Target, an HPt domain-containing protein from Candidatus Marinimicrobia: MTEDYLNDPEFIIIRREYLDDLRAKAPENLASAQAGNFEPVRTFGHNLKGNGTSFGFQRISELGADIEKAAIEGAQDILLDRLPKLIEFLGEVTL

Starting antibody Fv: VH: QVQLQQSGGGLVQPGGSMKIFCAASGFSLSIFSVDWVRQSPEKGLEWVAEIMTPANGYETYYAESVKGRFTITRDDSKSRMSLQMNSLRAEDTGIYYCSGRFLFLLYWGQGTTVTVSS VL: DIQLTQTPLSLPVSLGDQASISCRSSQSTVDSDGTDTLHWYLQKPGQSPKLLIYKASRRFSGVPDRFSGSGSGTDFTLKISSVEAEDLGVYFCSQTVDLITFGGGTKLEIK

Co-folded model of the target and the binder:
């Protein structure tokens, strides 16, 4: 199964690097959403949606879809709910 | 098993065209940028082109030496990528590798030789 | 373009020797997140390059701890504490902060 590669030692390094990148970028995107600057948040949400499950994190893809949709719609209140939830999840997940 | 399998290549005259291919198996291609890197005795390893992920809008980048002559494409539904090379010159001769990139070039194909000679 | 200059071009050694390879960048390789995006590959004869060290100093999976990377900004070093026969081949540095470029390579070979 193609999902079996998720636990290969080489790919676990890739998954850690993915999580570390998101840990750095998620607070920046929260600040952008707070400032009403939604375009970078839309791109961030799109990338989360497209990549999360492929790195083995379905929750990241689910939050990404919500974030992308909220950024497209200008729903700042939803962004200010979902981005902290992403940050919390990233702080809890370990490999 | 994780694999990038290359095909195509061979001898072509200057000014000619050639298309080379790379097929992925055993992993999800969609999270990787796809790159072509060529190798020659004169220039060593030389990055040629990149096509980014679907999430990044399939943006493409080319080395200045090939811009306007080469076109990189990918088809994630078939786990394939290709490099169309037009107006080939002798200096395009080399071993061409496809690679999957996340941060760095992680997966590499076995290489295929392109020889541009009259 | 960011130019990478490797020295030496050829490094003859005896098995068990320490080896040291230098890579110098024409510009900073530090990415916007503050990390050095300089990587080291080994290409054995007849094979494709394989990753050894990423982000200047991080060993990739399965890479023995006799390999170490150091440096930051523009000056980087790969060291092999005790060379084994399986280490022979050509070593390349590569940067990924602005597109991708490679150093010219260092051939590690038996005296």
């Amino acid at each position: 199964m193609t999902e079996d590669y998720l636990n290969d030692p080489e790919f676990i390094i890739i998954r850690r690097e993915y999580l570390d990148d998101l840990r750095a970028k998620a607070p920046e995107n929260l600040a952008s959403a707070q400032a009403g600057n939604f375009e970078p948040v839309r791109t961030f949400g799109h990338n989360l949606k497209g990549n999360g499950t492929s790195f083995g994190f379905q929750r990241i893809s689910e939050l990404g879809a919500d974030i992308e949709k909220a950024a497209i719609e200008g729903a700042q209140d939803i962004l200010l709910d979902r981005l902290p939830k992403l940050i919390e999840f990233l702080g809890e997940v370990t490999l | 098993q994780v694999q990038l399998q290359q095909s195509g290549g061979g001898l072509v005259q200057p000014g000619g065209s050639m298309k080379i291919f790379c097929a992925a198996s055993g992993f999800s291609l969609s999270i990787f940028s796809v790159d072509w890197v060529r190798q020659s005795p004169e220039k060593g390893l030389e990055w040629v082109a990149e096509i980014m992920t679907p999430a990044n809008g399939y943006e493409t980048y080319y080395a200045e030496s090939v811009k306007g002559r080469f076109t990189i494409t990918r088809d994630d539904s078939k786990s394939r990528m290709s490099l169309q090379m037009n107006s080939l010159r002798a200096e395009d001769t080399g071993i061409y590798y496809c690679s999957g990139r996340f941060l760095f070039l992680l997966y590499w194909g076995q290489g295929t030789t392109v020889t541009v000679s009259s | 373009d960011i130019q990478l200059t490797q020295t030496p071009l050829s490094l003859p050694v005896s098995l068990g020797d320490q080896a040291s390879i230098s890579c110098r960048s024409s510009q900073s390789t530090v990415d916007s997140d503050g990390t050095d995006t300089l990587h080291w590959y080994l290409q054995k004869p007849g094979q494709s390059p394989k990753l050894l060290i990423y982000k200047a100093s991080r060993r990739f999976s399965g890479v023995p701890d006799r390999f170490s990377g150091s440096g930051s900004g523009t000056d980087f070093t790969l060291k092999i504490s005790s060379v084994e026969a399986e280490d022979l081949g050509v070593y390349f540095c590569s940067q990924t902060v602005d597109l991708i470029t490679f150093g010219g390579g260092t051939k590690l070979e038996i005296k």

The site was mostly helical. Heavy CDR-H1 lay against target Tyr5, Phe11, Ser54 and Phe55, while CDR-H3 covered Ile14, Glu17, Tyr18 and Phe55. Light CDR-L2 and the adjoining framework met target Pro9, Glu10, Ile13 and Glu17, with light Lys55 and Arg58 forming salt bridges to Glu17.

Every structure and binding effect here was inferred by computation, and none was measured. Numbering runs sequentially along each chain. Each mutant was built on and compared with the incumbent, the best design up to that point.

The first mutant combined heavy I31Y and A55N. Ile31 had packed against target Phe11, Ser54 and Phe55, while Ala55 had grazed target His46, Asn47 and Asn51. The pair was evaluated for binding, and the prediction was strongly unfavorable. No reliable pose emerged. Tyrosine may have been too bulky for the isoleucine's place, but neither substitution could be blamed individually.

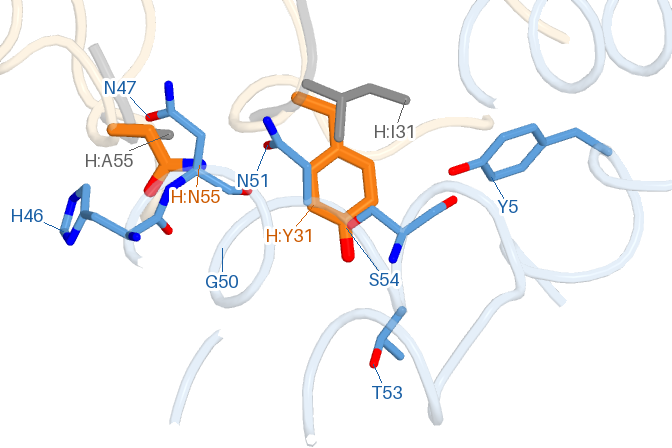
Heavy I31Y and A55N laid onto the incumbent's pose near target Tyr5, Asn47, Asn51 and Ser54, with old side chains gray, new ones orange and target residues blue. In every panel, a dashed line is a polar contact in that particular model; the text counts only contacts that most of the models share.

Heavy A55L came with light Y54D, which replaced a framework tyrosine that packed on target Ile13 and Glu17 and hydrogen-bonded to the latter. Predicted binding deteriorated sharply versus the incumbent, and the antibody could not be placed with confidence. An aspartate beside Glu17 would plausibly be repelled, and leucine may have suited the polar patch around target Asn47 poorly.

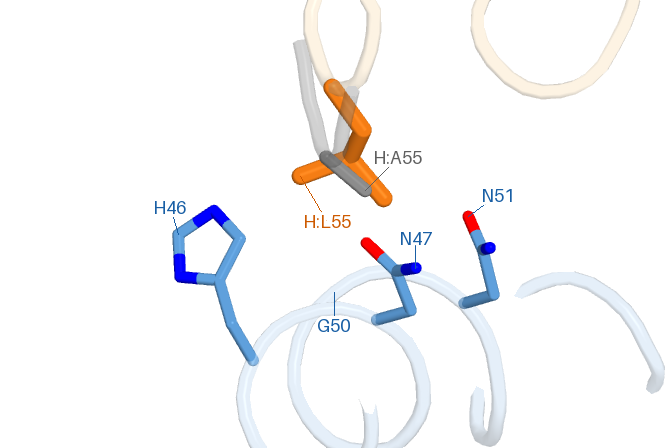
Heavy A55L beside target His46, Asn47, Gly50 and Asn51.

Heavy F102H changed the CDR-H3 ring that rested on target Ile14, Tyr18 and Phe55. In the model, it appeared to impair binding. Histidine kept Ile14 and Phe55 but lost Tyr18, suggesting that a smaller, more polar ring filled this hydrophobic patch less well.

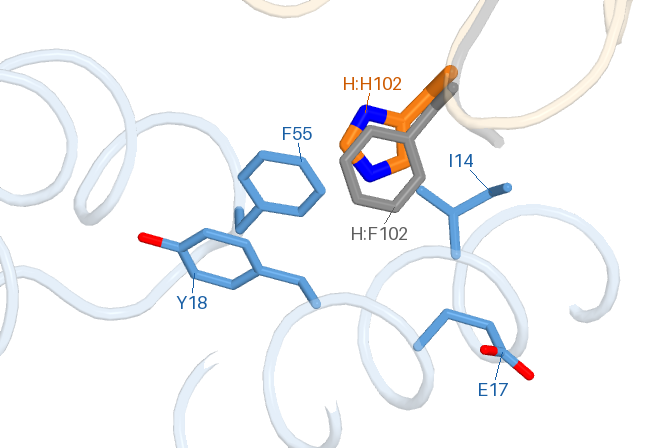
Heavy F102H with target Ile14, Glu17, Tyr18 and Phe55.

Heavy S30Y enlarged a CDR-H1 residue that only brushed target Ser54. Computed binding went down steeply. The tyrosine also just brushed Ser54, so the contacts did not explain the loss.

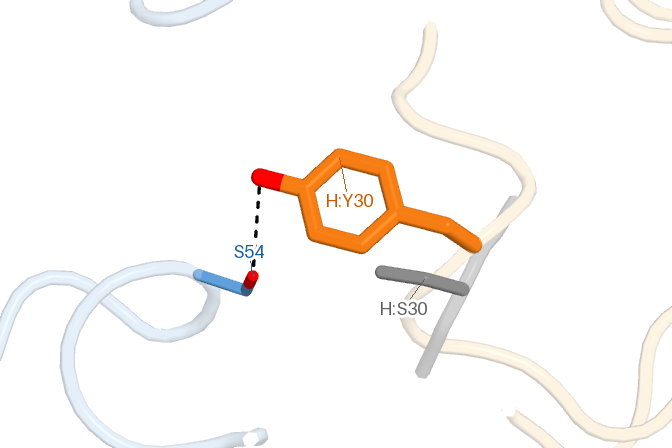
Heavy S30Y near target Ser54.

Heavy F102N put a small amide in place of the ring against target Ile14, Tyr18 and Phe55. The computed verdict was strongly unfavorable, with no dependable pose. Phenylalanine, histidine and asparagine thus ranked in order of size and hydrophobicity, as expected if this position needed to bury nonpolar surface.

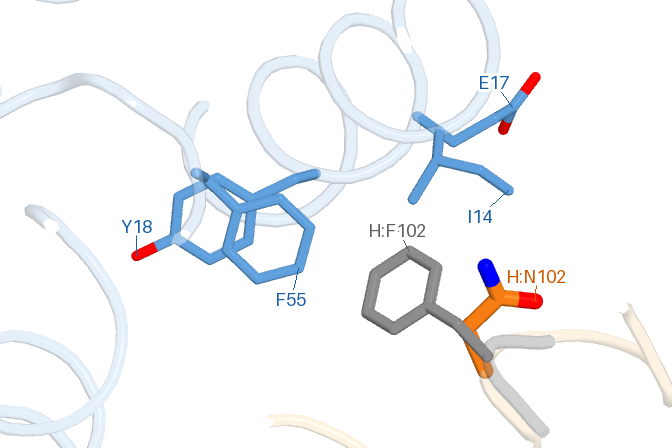
Heavy F102N laid onto the incumbent's pose, with target Ile14, Glu17, Tyr18 and Phe55.

Heavy P54E and A55D changed neighbors in CDR-H2. Pro54 had made no consistent contact, and Ala55 had only skimmed target His46, Asn47 and Asn51. Predicted binding improved, and this mutant became the incumbent. Asp55 packed against Asn47 and hydrogen-bonded to Asn51, a natural role for a short carboxylate among amides. Glu54 found no regular partner, but replacing proline could have relaxed the loop, so the credit belonged to the pair.

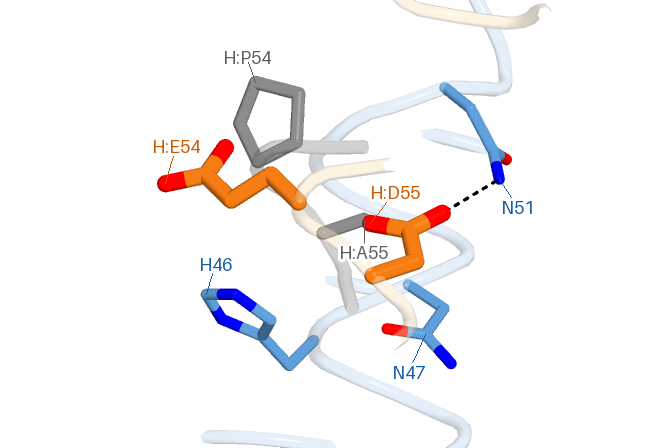
Heavy A55D and P54E near target His46, Asn47 and Asn51.

Heavy L103S was paired with light D33R. Leu103 had leaned on target Glu17, and Asp33 in CDR-L1 had no stable contact. Together they appeared to have no real effect on modelled binding, and neither was kept. Ser103 hydrogen-bonded to Glu17 and Arg33 reached target Ala24. These gains may simply have balanced the lost leucine packing.

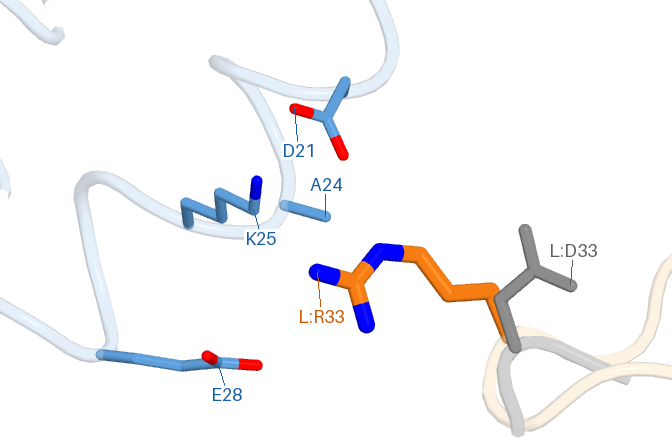
Light D33R near target Asp21, Ala24, Lys25 and Glu28.

Heavy F27Y and D55F altered the ring on target Tyr5 and the aspartate at target Asn47 and Asn51. Predicted binding went far down. The antibody adopted a different pose, with Tyr27 still on Tyr5 but heavy Phe55 against target Thr53, Gln58, Ser61 and Glu62. A large ring unable to hydrogen-bond could have driven that shift, although the added hydroxyl at 27 was not tested separately.

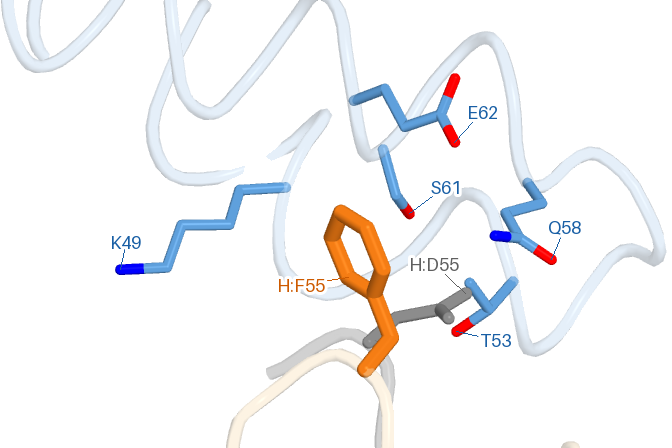
Heavy D55F near target Thr53, Gln58, Ser61 and Glu62, with the old binder laid onto the new pose.

Light F60Y added a hydroxyl to the CDR-L2 ring lying on target Glu10 and Ile13. The predicted effect on binding was strongly unfavorable. Tyrosine touched the same residues, so the contacts offered no explanation. Burying the hydroxyl without a good partner was one possible cost.

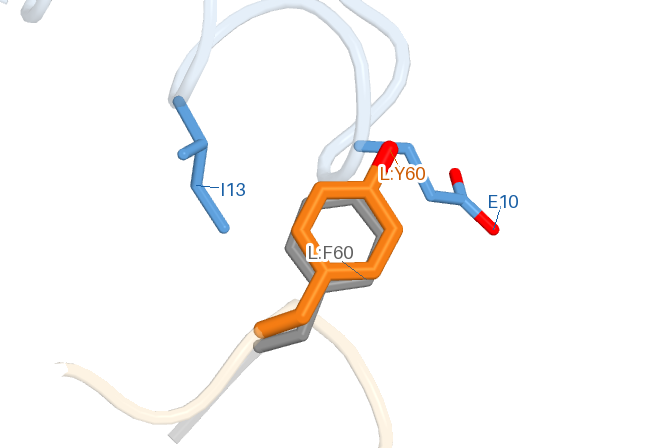
Light F60Y against target Glu10 and Ile13.

Heavy G26A replaced a glycine just within reach of target Tyr5, while light F60Q removed the ring from target Glu10 and Ile13. Modelled binding deteriorated greatly. Ala26 made no lasting contact, and Gln60 kept Glu10 but lost Ile13. That fitted a preference for a nonpolar ring at light 60, though alanine might also have strained a backbone suited to glycine.

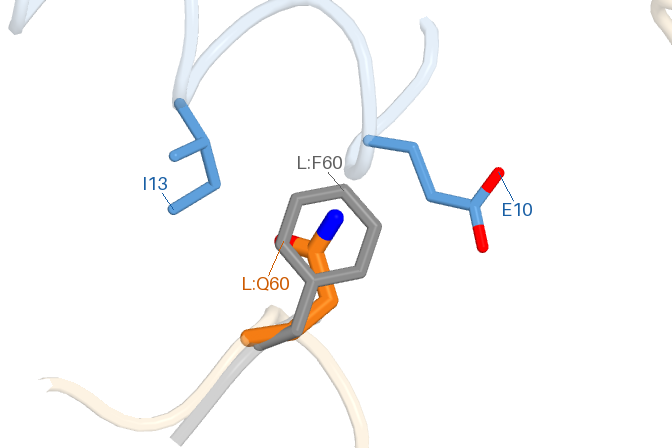
Light F60Q with target Glu10 and Ile13.

Heavy D55N and light Y54I changed the aspartate at target Asn47 and Asn51 and the tyrosine on target Ile13 and Glu17. They appeared to weaken predicted binding. Asn55 retained the hydrogen bond to Asn51 but no longer packed on Asn47, and Ile54 hardly reached the tyrosine's partners. Heavy Phe104 picked up Glu17, apparently too little to offset looser packing at both substituted positions.

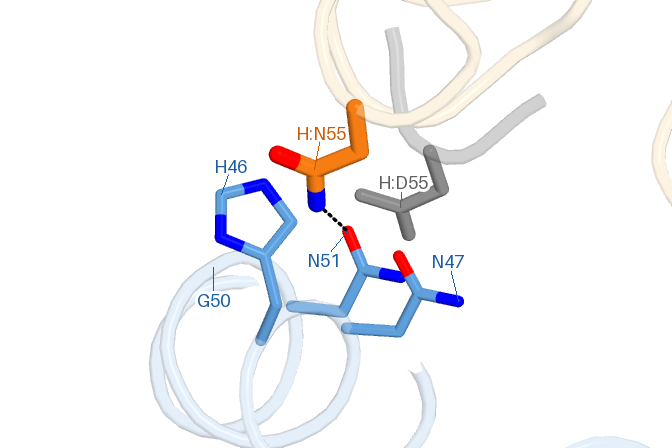
Heavy D55N near target His46, Asn47, Gly50 and Asn51.

Heavy F27T and light R58N replaced the ring on target Tyr5 and an arginine salt-bridged to target Glu17. Computed binding dropped heavily. Threonine only grazed Tyr5, and the short, neutral asparagine lost touch with the target. Either loss could have accounted for the result.

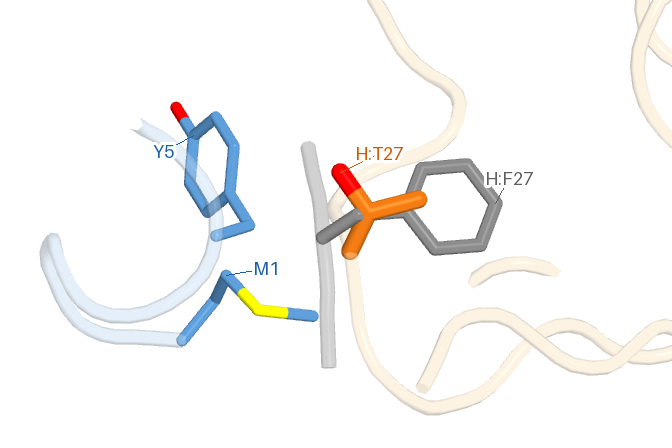
Heavy F27T near target Met1 and Tyr5.

Heavy S28P changed a CDR-H1 serine that, in the incumbent, lightly touched target Tyr5 and Ser54. The predicted effect was favorable, and the proline was carried forward with heavy Glu54 and Asp55. Pro28 packed against both target residues. Its compact ring probably supplied nonpolar surface where serine had little, and may also have stiffened the loop in a useful shape.

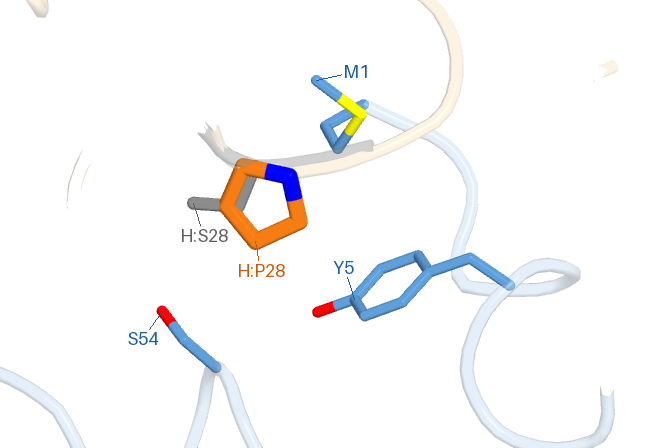
Heavy S28P with target Met1, Tyr5 and Ser54.

Heavy Y107E was combined with light S61P. Tyr107 had brushed target Glu10 and Phe11, and light Ser61 had packed on target Pro9 and Glu10. Predicted binding deteriorated versus the new incumbent. Glu107 sat close to Glu10, a likely repulsion, and Pro61 kept Pro9 but traded Glu10 for Ile13.

Packing also shifted elsewhere. Heavy Val2 and Phe27 gained target Phe11 as heavy Ile31 lost it, and heavy Phe32 gained target Ile14 as heavy Phe104 lost it. The fresh contacts evidently did not add up to a better fit.

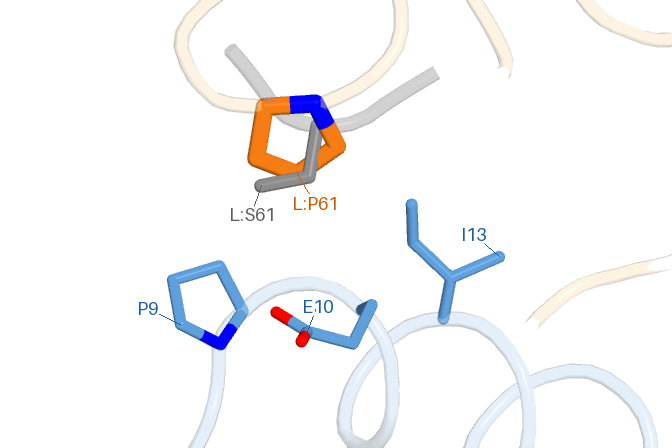
Light S61P with target Pro9, Glu10 and Ile13.

Heavy F102H was then paired with light D33R. Phe102 now touched target Glu17 as well as Ile14, Tyr18 and Phe55, while Asp33 still had no regular partner. The pair appeared to leave computed binding about unchanged and was not kept. His102 held only Ile14 and Phe55, heavy Pro28 lost target Ser54, and Arg33 packed on target Ala24. The arginine may have compensated for the histidine.

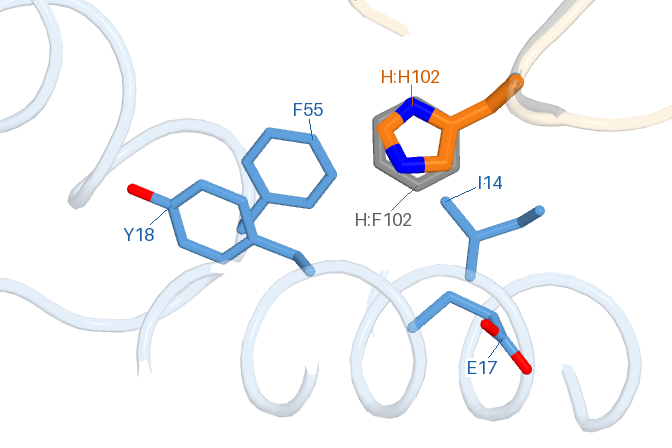
Heavy F102H, from the mutant also carrying light D33R, with target Ile14, Glu17, Tyr18 and Phe55.

Heavy F102H alone, on the same incumbent, again replaced the ring touching target Ile14, Glu17, Tyr18 and Phe55. Predicted binding went down. Histidine once more gave up Glu17 and Tyr18. The comparison supported the idea that light Arg33 had offset a real cost in the preceding mutant.

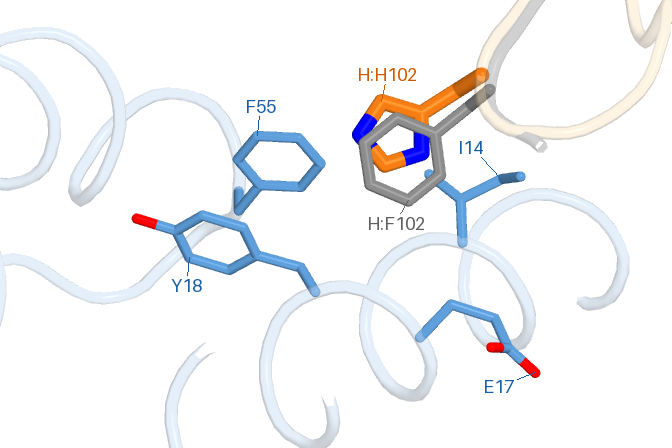
Heavy F102H on its own, with target Ile14, Glu17, Tyr18 and Phe55.

Heavy L106M accompanied light D33R, changing a leucine packed on target Ile14 and the uninvolved CDR-L1 aspartate. The computed call was unfavorable. Met106 did not hold Ile14, which heavy Leu105 picked up, and Arg33 merely skimmed target Glu17, Asp20 and Asp21. Light Arg58 lost its salt bridge to Glu17, heavy Phe102 slipped off that same residue, and light Ser61 left target Pro9. The flexible methionine may have unsettled the packing, or Arg33 may have competed with Arg58.

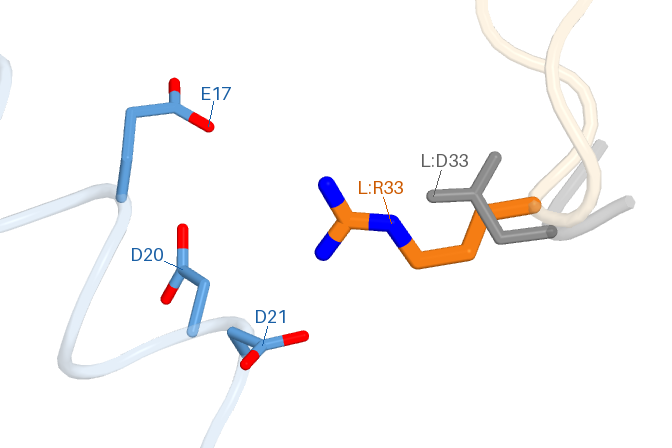
Light D33R near target Glu17, Asp20 and Asp21.

Light T35I changed a CDR-L1 threonine with no consistent target contact. Predicted binding held roughly steady, and the incumbent stayed. Isoleucine found no partner either, which probably explained the indifference. Light Asp33 came near the like-charged target Asp21 and heavy Pro28 lost target Ser54, without an evident net cost.

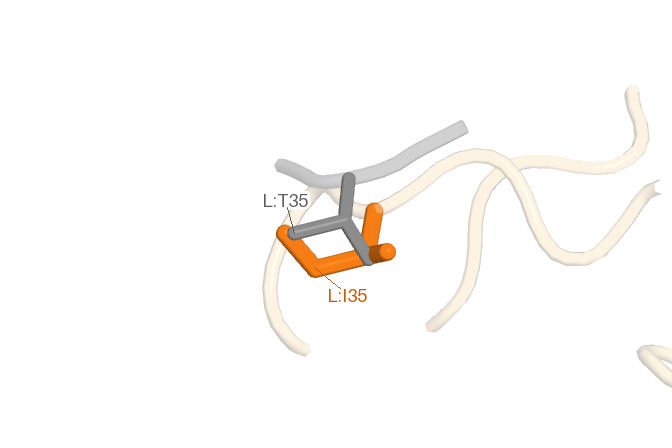
Light T35I, with no target residue close enough to be drawn.

The best design overall carried heavy S28P, P54E and A55D, with the light chain unchanged. It was predicted to bind far better than the start, with a confidently modelled interface.

Final antibody Fv: VH: QVQLQQSGGGLVQPGGSMKIFCAASGFPLSIFSVDWVRQSPEKGLEWVAEIMTEDNGYETYYAESVKGRFTITRDDSKSRMSLQMNSLRAEDTGIYYCSGRFLFLLYWGQGTTVTVSS VL: DIQLTQTPLSLPVSLGDQASISCRSSQSTVDSDGTDTLHWYLQKPGQSPKLLIYKASRRFSGVPDRFSGSGSGTDFTLKISSVEAEDLGVYFCSQTVDLITFGGGTKLEIK

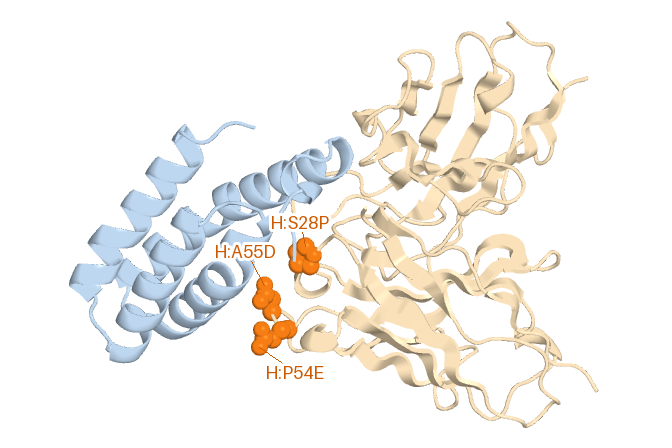
The whole final complex, with the target pale blue, the antibody pale orange and the side chains that differ from the start as orange spheres.

For this target, the predictions favored hydrophobic cover over Phe11, Ile14, Tyr18 and Phe55, supplied by heavy Ile31, Phe32, Phe102, Phe104 and Leu106. Phenylalanine was preferred to smaller polar residues at heavy 102, and even to tyrosine at light 60, over target Glu10 and Ile13. Target Tyr5 was best served by an aromatic ring at heavy 27 beside a compact proline at 28.

At the polar edges, the models favored a short hydrogen-bonding aspartate at heavy 55, tested alongside Glu54, facing target Asn47 and Asn51. They also favored keeping positive charge at light Lys55 and Arg58 for target Glu17, with light Tyr54 over Ile13. They disfavored tyrosine at heavy 30 and, on the less certain evidence of paired substitutions, bulky residues at heavy 31 or 55 and acidic side chains next to target Glu10 or Glu17.